Our target is a sulfotransferase domain-containing protein from Erythrobacteraceae, possibly just one domain of it: MQKWRGSGRQKRSLLAADTDIVIEGFPRSANSWSVRVFAHWQRPRRLRIAHHQHSEAQVLAGVARGMPVILLLRDPADAVRSLNELDGTNLDWGLRRWIAFYRAAEQVIDKVVVATFAQATGDFGSVVKRVNERFGTEFAFGPTDDALFARITARMYDTGFPHAAREPRGAGGLPAMDPALLAAAQALYRRLAARAGAGPT

And here is the nanobody we start from: QVQLVESGGGLVRTGGSLRLSCAASGSTSIALLFKWYRQAPGLQREWIATIYPFLIPKYASSVEGRFTGSRENEETVYLYLNNLEPEDTAVYYCEVLVAGTKETYWGQGTQVTVSS

The site combines target helices, carrying Trp33, Phe117, Phe149 and Tyr157, with loops that include Thr144 and His163. Numbering runs sequentially along each chain, without an antibody scheme. All the structures and binding effects are computed, not measured, so they may be mistaken. We compare each candidate with the best design so far, which we call the reference.

We begin by changing the binder's phenylalanine 54 to isoleucine, in CDR2, and predicted binding is reduced. An aromatic ring gives way to a smaller, branched side chain, but neither design can be placed reliably on the target, so contacts offer no explanation. We keep Phe54.

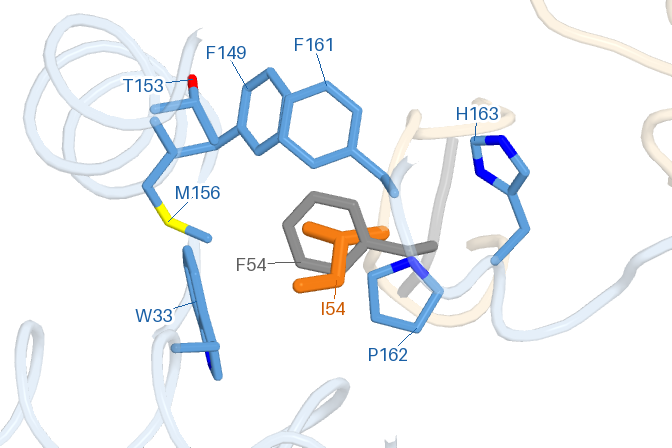
Phenylalanine 54 to isoleucine, with the old side chain gray, the new one orange, and target residues including Trp33, Phe149 and Thr153 blue. Each close-up shows one of several predicted models, with close polar atoms joined by dashes; the discussion ignores those that don't recur across predictions.

Changing isoleucine 30 to arginine, in CDR1, gives a better predicted binder. The nanobody now has a credible pose, with Arg30 against the target's Tyr157. Arginine's long chain and flat, charged tip suit an aromatic ring, which may explain the gain. This becomes the reference.

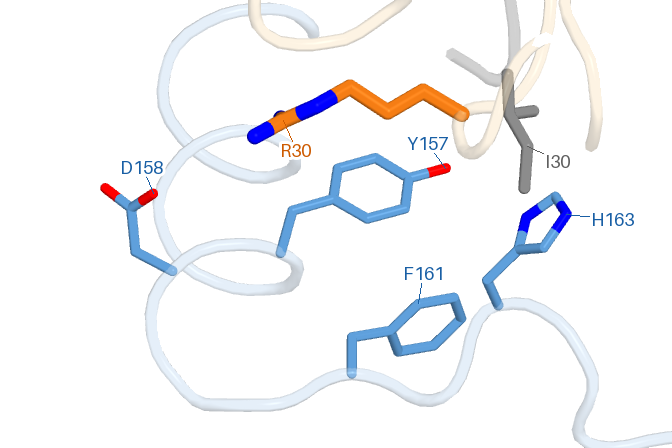
Isoleucine 30 to arginine, with the target's Tyr157, Asp158, Phe161 and His163.

The next candidate combines threonine 28 to asparagine in CDR1 with threonine 50 to serine and phenylalanine 54 to serine in CDR2. It is predicted to be very damaging. In the reference, Thr28 has no lasting contact, Thr50 grazes the target's Asp146, and Phe54 nestles against the target's Trp33, Phe149 and Thr153. The candidate has no reliable pose. Losing that ring is a plausible cause, though we cannot separate the changes, and we keep none.

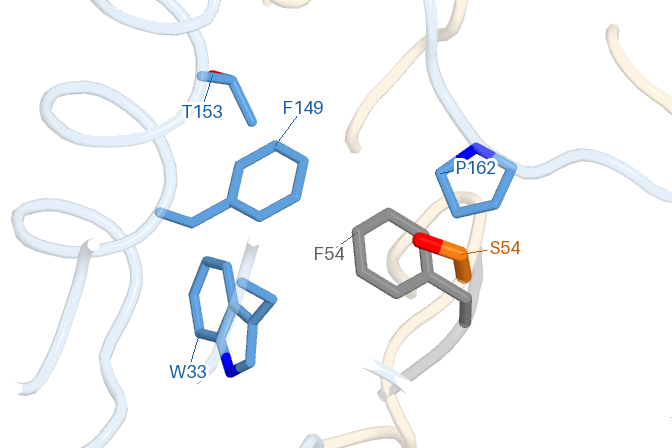
Phenylalanine 54 to serine, beside the target's Trp33, Phe149 and Thr153.

Now take proline 53 to valine and leucine 55 to glycine in CDR2, with glutamate 103 to glutamine in CDR3. Predicted binding is greatly improved. Position 53 rests on the target's Phe149 before and after, and position 103 has no stable partner either way. Leu55 lies against the target's Trp33, Thr121 and Phe149, whereas Gly55 only brushes Phe117 and Thr121.

The pose shifts: the binder's Leu32 gains the target's Ala150, Thr153 and Ala154, while its Leu33 and Ile56 leave the target's Phe149 and Gly122, respectively. Perhaps removing bulk lets CDR1 settle onto the helix, but no single change can take the credit. All three enter the reference.

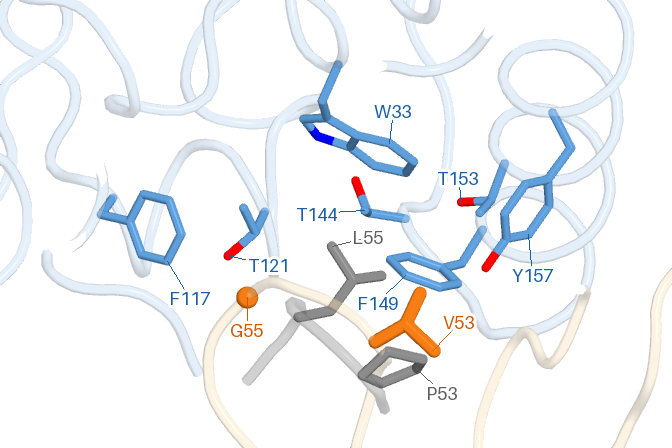
Leucine 55 to glycine and proline 53 to valine, with the target's Trp33, Phe117, Thr121 and Phe149.

Arginine 30 to isoleucine in CDR1, with valine 53 to arginine and proline 57 to glutamate in CDR2, makes a far poorer predicted binder. Position 30 loses the target's Tyr157 and a salt bridge to its Asp158. Arg53 trades the target's Phe149 for packing and a backbone hydrogen bond at Thr153, while position 57 stays unengaged. In the shifted pose, the binder's Ile56 gains the target's Thr121 and Phe149, but its Ala31 and Leu32 both lose the target's Tyr157. That loosening of CDR1 may be the cost. The reference stands.

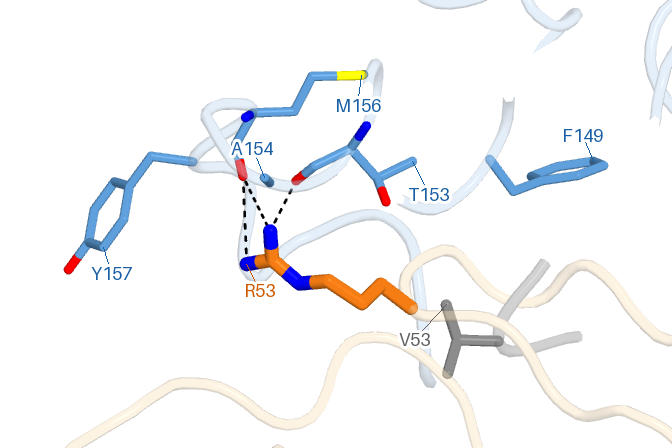
Valine 53 to arginine, near the target's Phe149, Thr153 and Tyr157.

Isoleucine 56 to proline, in CDR2, is predicted to be advantageous. Isoleucine sits against the target's Phe117 and Ala118, and proline against its Ala118 and Gly122. The compact ring may suit these small residues, or steady the loop beside the binder's flexible Gly55. We carry it forward.

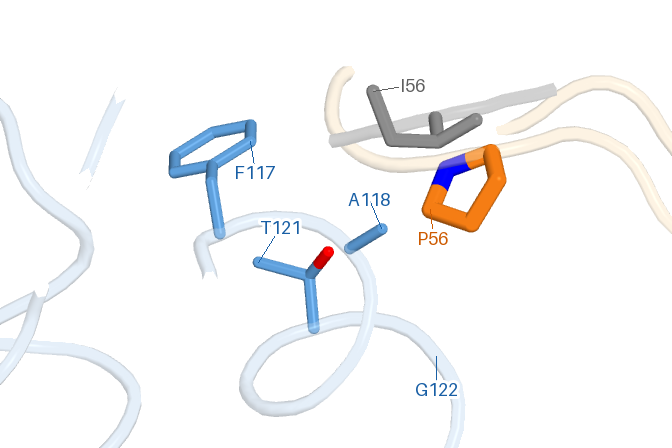
Isoleucine 56 to proline, with the target's Phe117, Ala118 and Gly122.

With lysine 58 to glutamate, also in CDR2, predicted binding is sharply reduced. Lys58 donates a hydrogen bond to the backbone of the target's Thr144, and the candidate has no dependable pose. Glutamate cannot donate that bond, and the target's nearby Asp145 and Asp146 may repel it. Lysine stays.

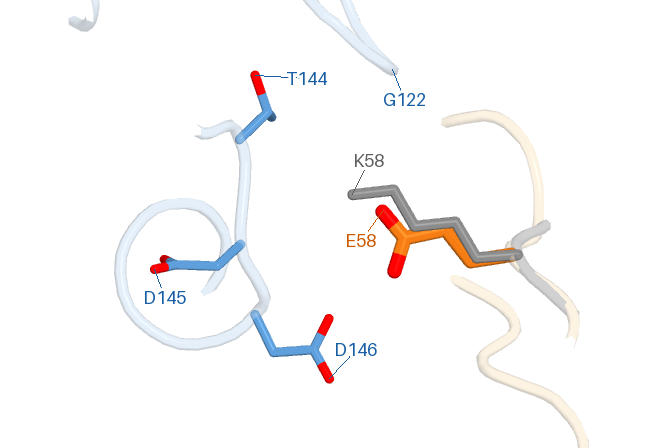
Lysine 58 to glutamate, laid onto the reference pose, with the target's Thr144, Asp145 and Asp146.

Back in CDR1, serine 29 to alanine leaves predicted binding essentially unchanged. Serine skims the target's Tyr157, and alanine skims both that residue and His163, so the hydroxyl seems to contribute little. The reference retains serine.

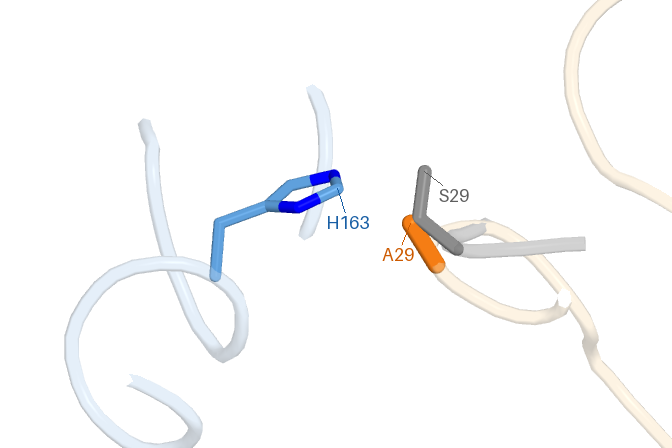
Serine 29 to alanine, beside the target's His163.

What about lysine 58 to histidine? This candidate is a much poorer predicted binder. The hydrogen bond to the target's Thr144 gives way to glancing contact with its Gly122 and Thr144, and the binder's Ala99 loses the target's Ala154. Histidine brings no negative charge, so both substitutions together suggest a need for lysine's reach and positive tip. We keep Lys58.

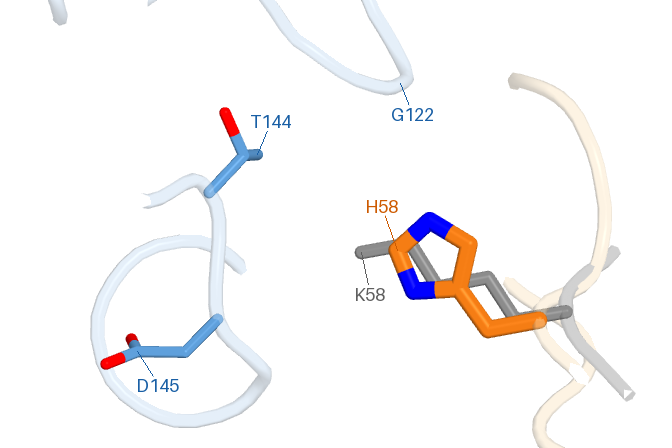
Lysine 58 to histidine, with the target's Gly122, Thr144 and Asp145.

When we change proline 56 to lysine, predicted binding is reduced. Lysine holds on to the target's Ala118 but loses Gly122. Like isoleucine, it lacks proline's compact rigidity, which may be what counts here. Proline remains.

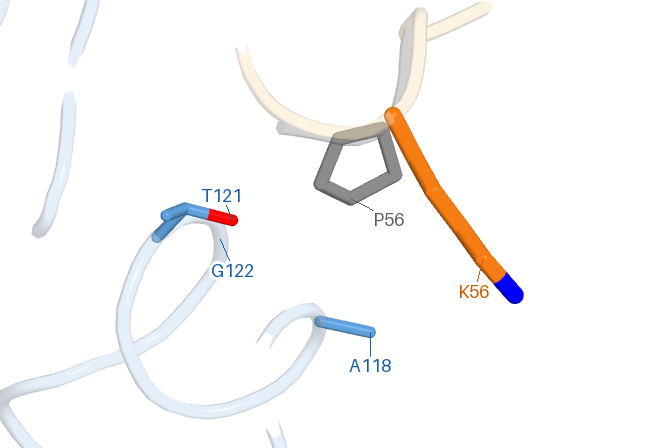
Proline 56 to lysine, near the target's Ala118, Thr121 and Gly122.

Next door, glycine 55 to arginine is predicted to be severely damaging. Where glycine makes only light contact, arginine presses on the target's Thr121 and Phe149, hydrogen-bonds to its backbone at Gly122 and Thr144, and forms a salt bridge with its Asp146. But the binder's Lys35 loses that same aspartate, its Lys58 loses the backbone bond, and its Leu32 leaves the target's Ala154. Arginine appears to gain partners by displacing its neighbours, so we keep glycine.

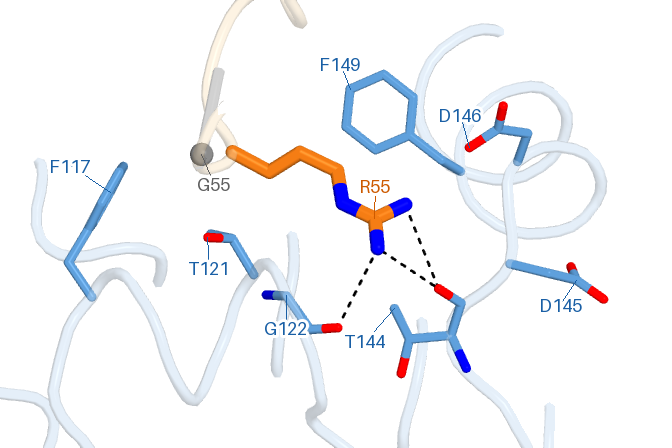
Glycine 55 to arginine, among the target's Thr121, Gly122, Thr144, Asp146 and Phe149.

In CDR3, alanine 99 to glycine yields a poorer predicted binder. Alanine's methyl group meets the target's Ala154, while glycine makes no lasting contact. Lost packing, or a floppier loop, could account for this. Ala99 stays.

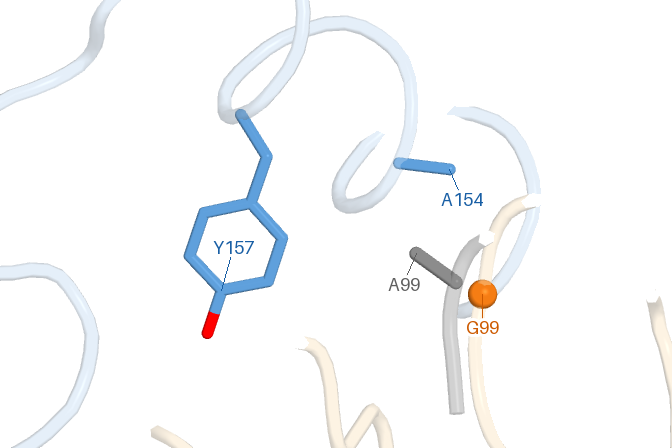
Alanine 99 to glycine, with the target's Ala154 and Tyr157.

Now we combine arginine 30 to lysine and leucine 32 to lysine in CDR1 with valine 53 to arginine in CDR2. Predicted binding is greatly reduced, and the nanobody takes a different pose. Position 30 loses the target's Tyr157 and Asp158. Position 32 gives up the target's Ala150, Thr153, Ala154 and Tyr157 for a faint touch on Phe161. Arg53 leaves the target's Phe149 for its Phe161 and backbone hydrogen bonds at Asp87 and Gly88. Charges probably fit poorly where leucine and valine make nonpolar contacts, although no change is isolated. We discard all three.

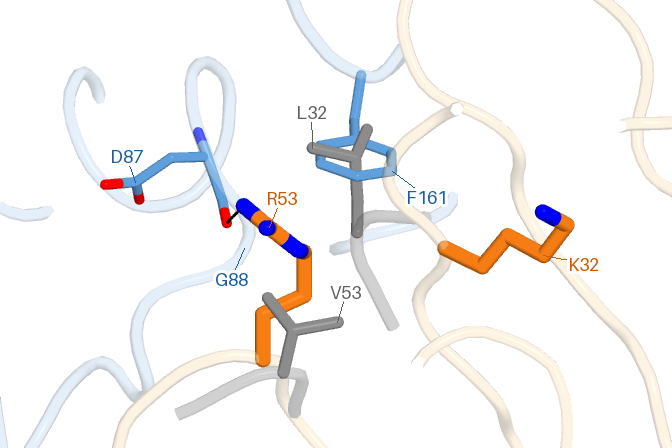
Valine 53 to arginine and leucine 32 to lysine, with the reference laid onto the candidate's pose near the target's Asp87, Gly88 and Phe161.

With valine 98 to leucine, in CDR3, predicted binding is improved. Neither side chain keeps contact with the target, so the effect looks indirect. The binder's Arg30 exchanges its salt bridge to the target's Asp158 for packing on His163 and hydrogen bonds to the backbone of Phe161 and Pro162. The binder's Ala99 also leaves the target's Ala154. The contacts do not tell us how leucine brings this about. It joins the reference.

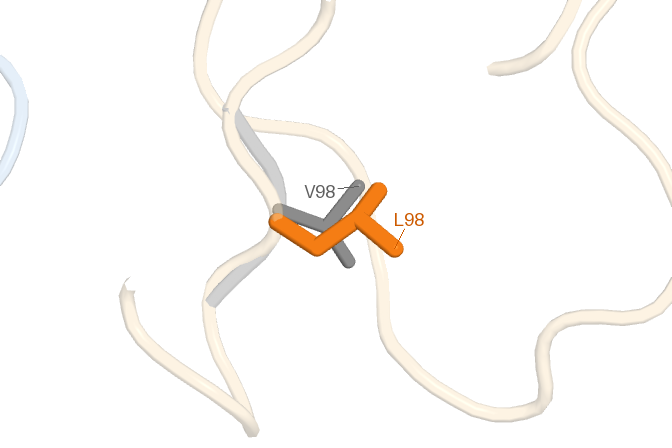
Valine 98 to leucine, with no target residue close enough to draw.

Glycine 55 to aspartate, in CDR2, is predicted to be highly damaging. Glycine lies lightly against the target's Phe117 and Thr121, and with aspartate no convincing pose emerges. Since both charges fare badly here, limited room or a need for glycine's flexible backbone seems likely. Glycine is retained.

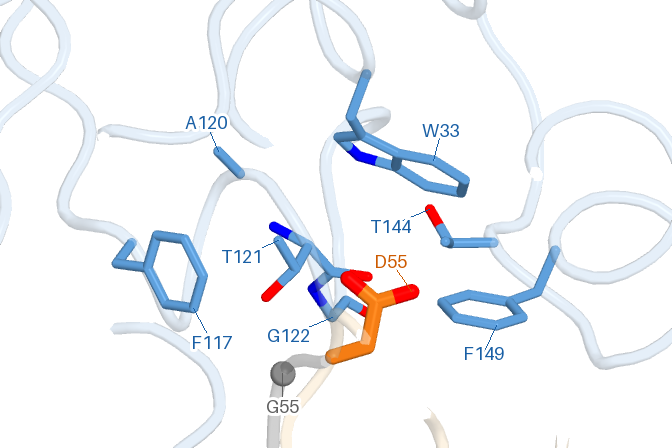
Glycine 55 to aspartate, laid onto the reference pose, with the target's Trp33, Phe117, Thr121 and Phe149.

Our best design, then, carries Arg30, Val53, Gly55, Pro56, Leu98 and Gln103. It is a far better predicted binder than the start, with a confidently modelled interface: QVQLVESGGGLVRTGGSLRLSCAASGSTSRALLFKWYRQAPGLQREWIATIYVFGPPKYASSVEGRFTGSRENEETVYLYLNNLEPEDTAVYYCEVLLAGTKQTYWGQGTQVTVSS

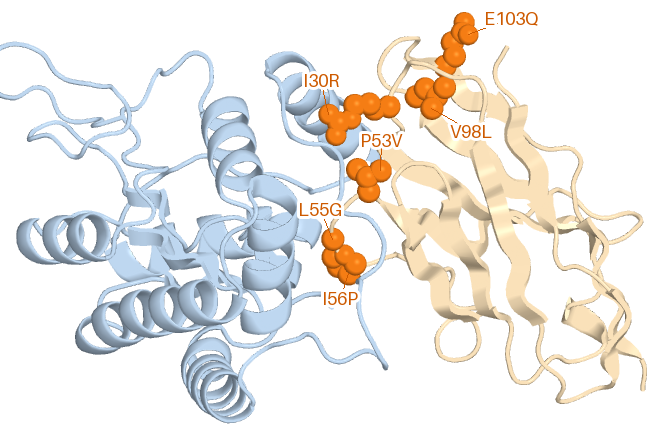
The final complex, with the target pale blue, the binder pale orange, and side chains that differ from the start as orange spheres.

So what does this target want? The predictions favor a nonpolar centre. An aromatic ring at binder position 54 meets the target's Trp33, Phe149 and Met156, valine at 53 adds to the packing on Phe149, and leucine at 32 lies along the target helix from Ala150 to Tyr157. They also favor compact residues nearby: glycine at 55, proline at 56, and alanine at 99, which ends up against the target's Tyr157.

Around that centre, they favor long, positive side chains that reach the target's backbone, namely Arg30 and Lys58. In the final model, the binder's Lys35 and Tyr52 also hold the target's Asp146, and its framework Glu74 and Glu75 engage the target's His163 and Arg166, though no candidate tests those positions. The predictions argue against shrinking Phe54, replacing Lys58, putting bulk or charge at 55 and, less certainly, putting charge at 32 or 53.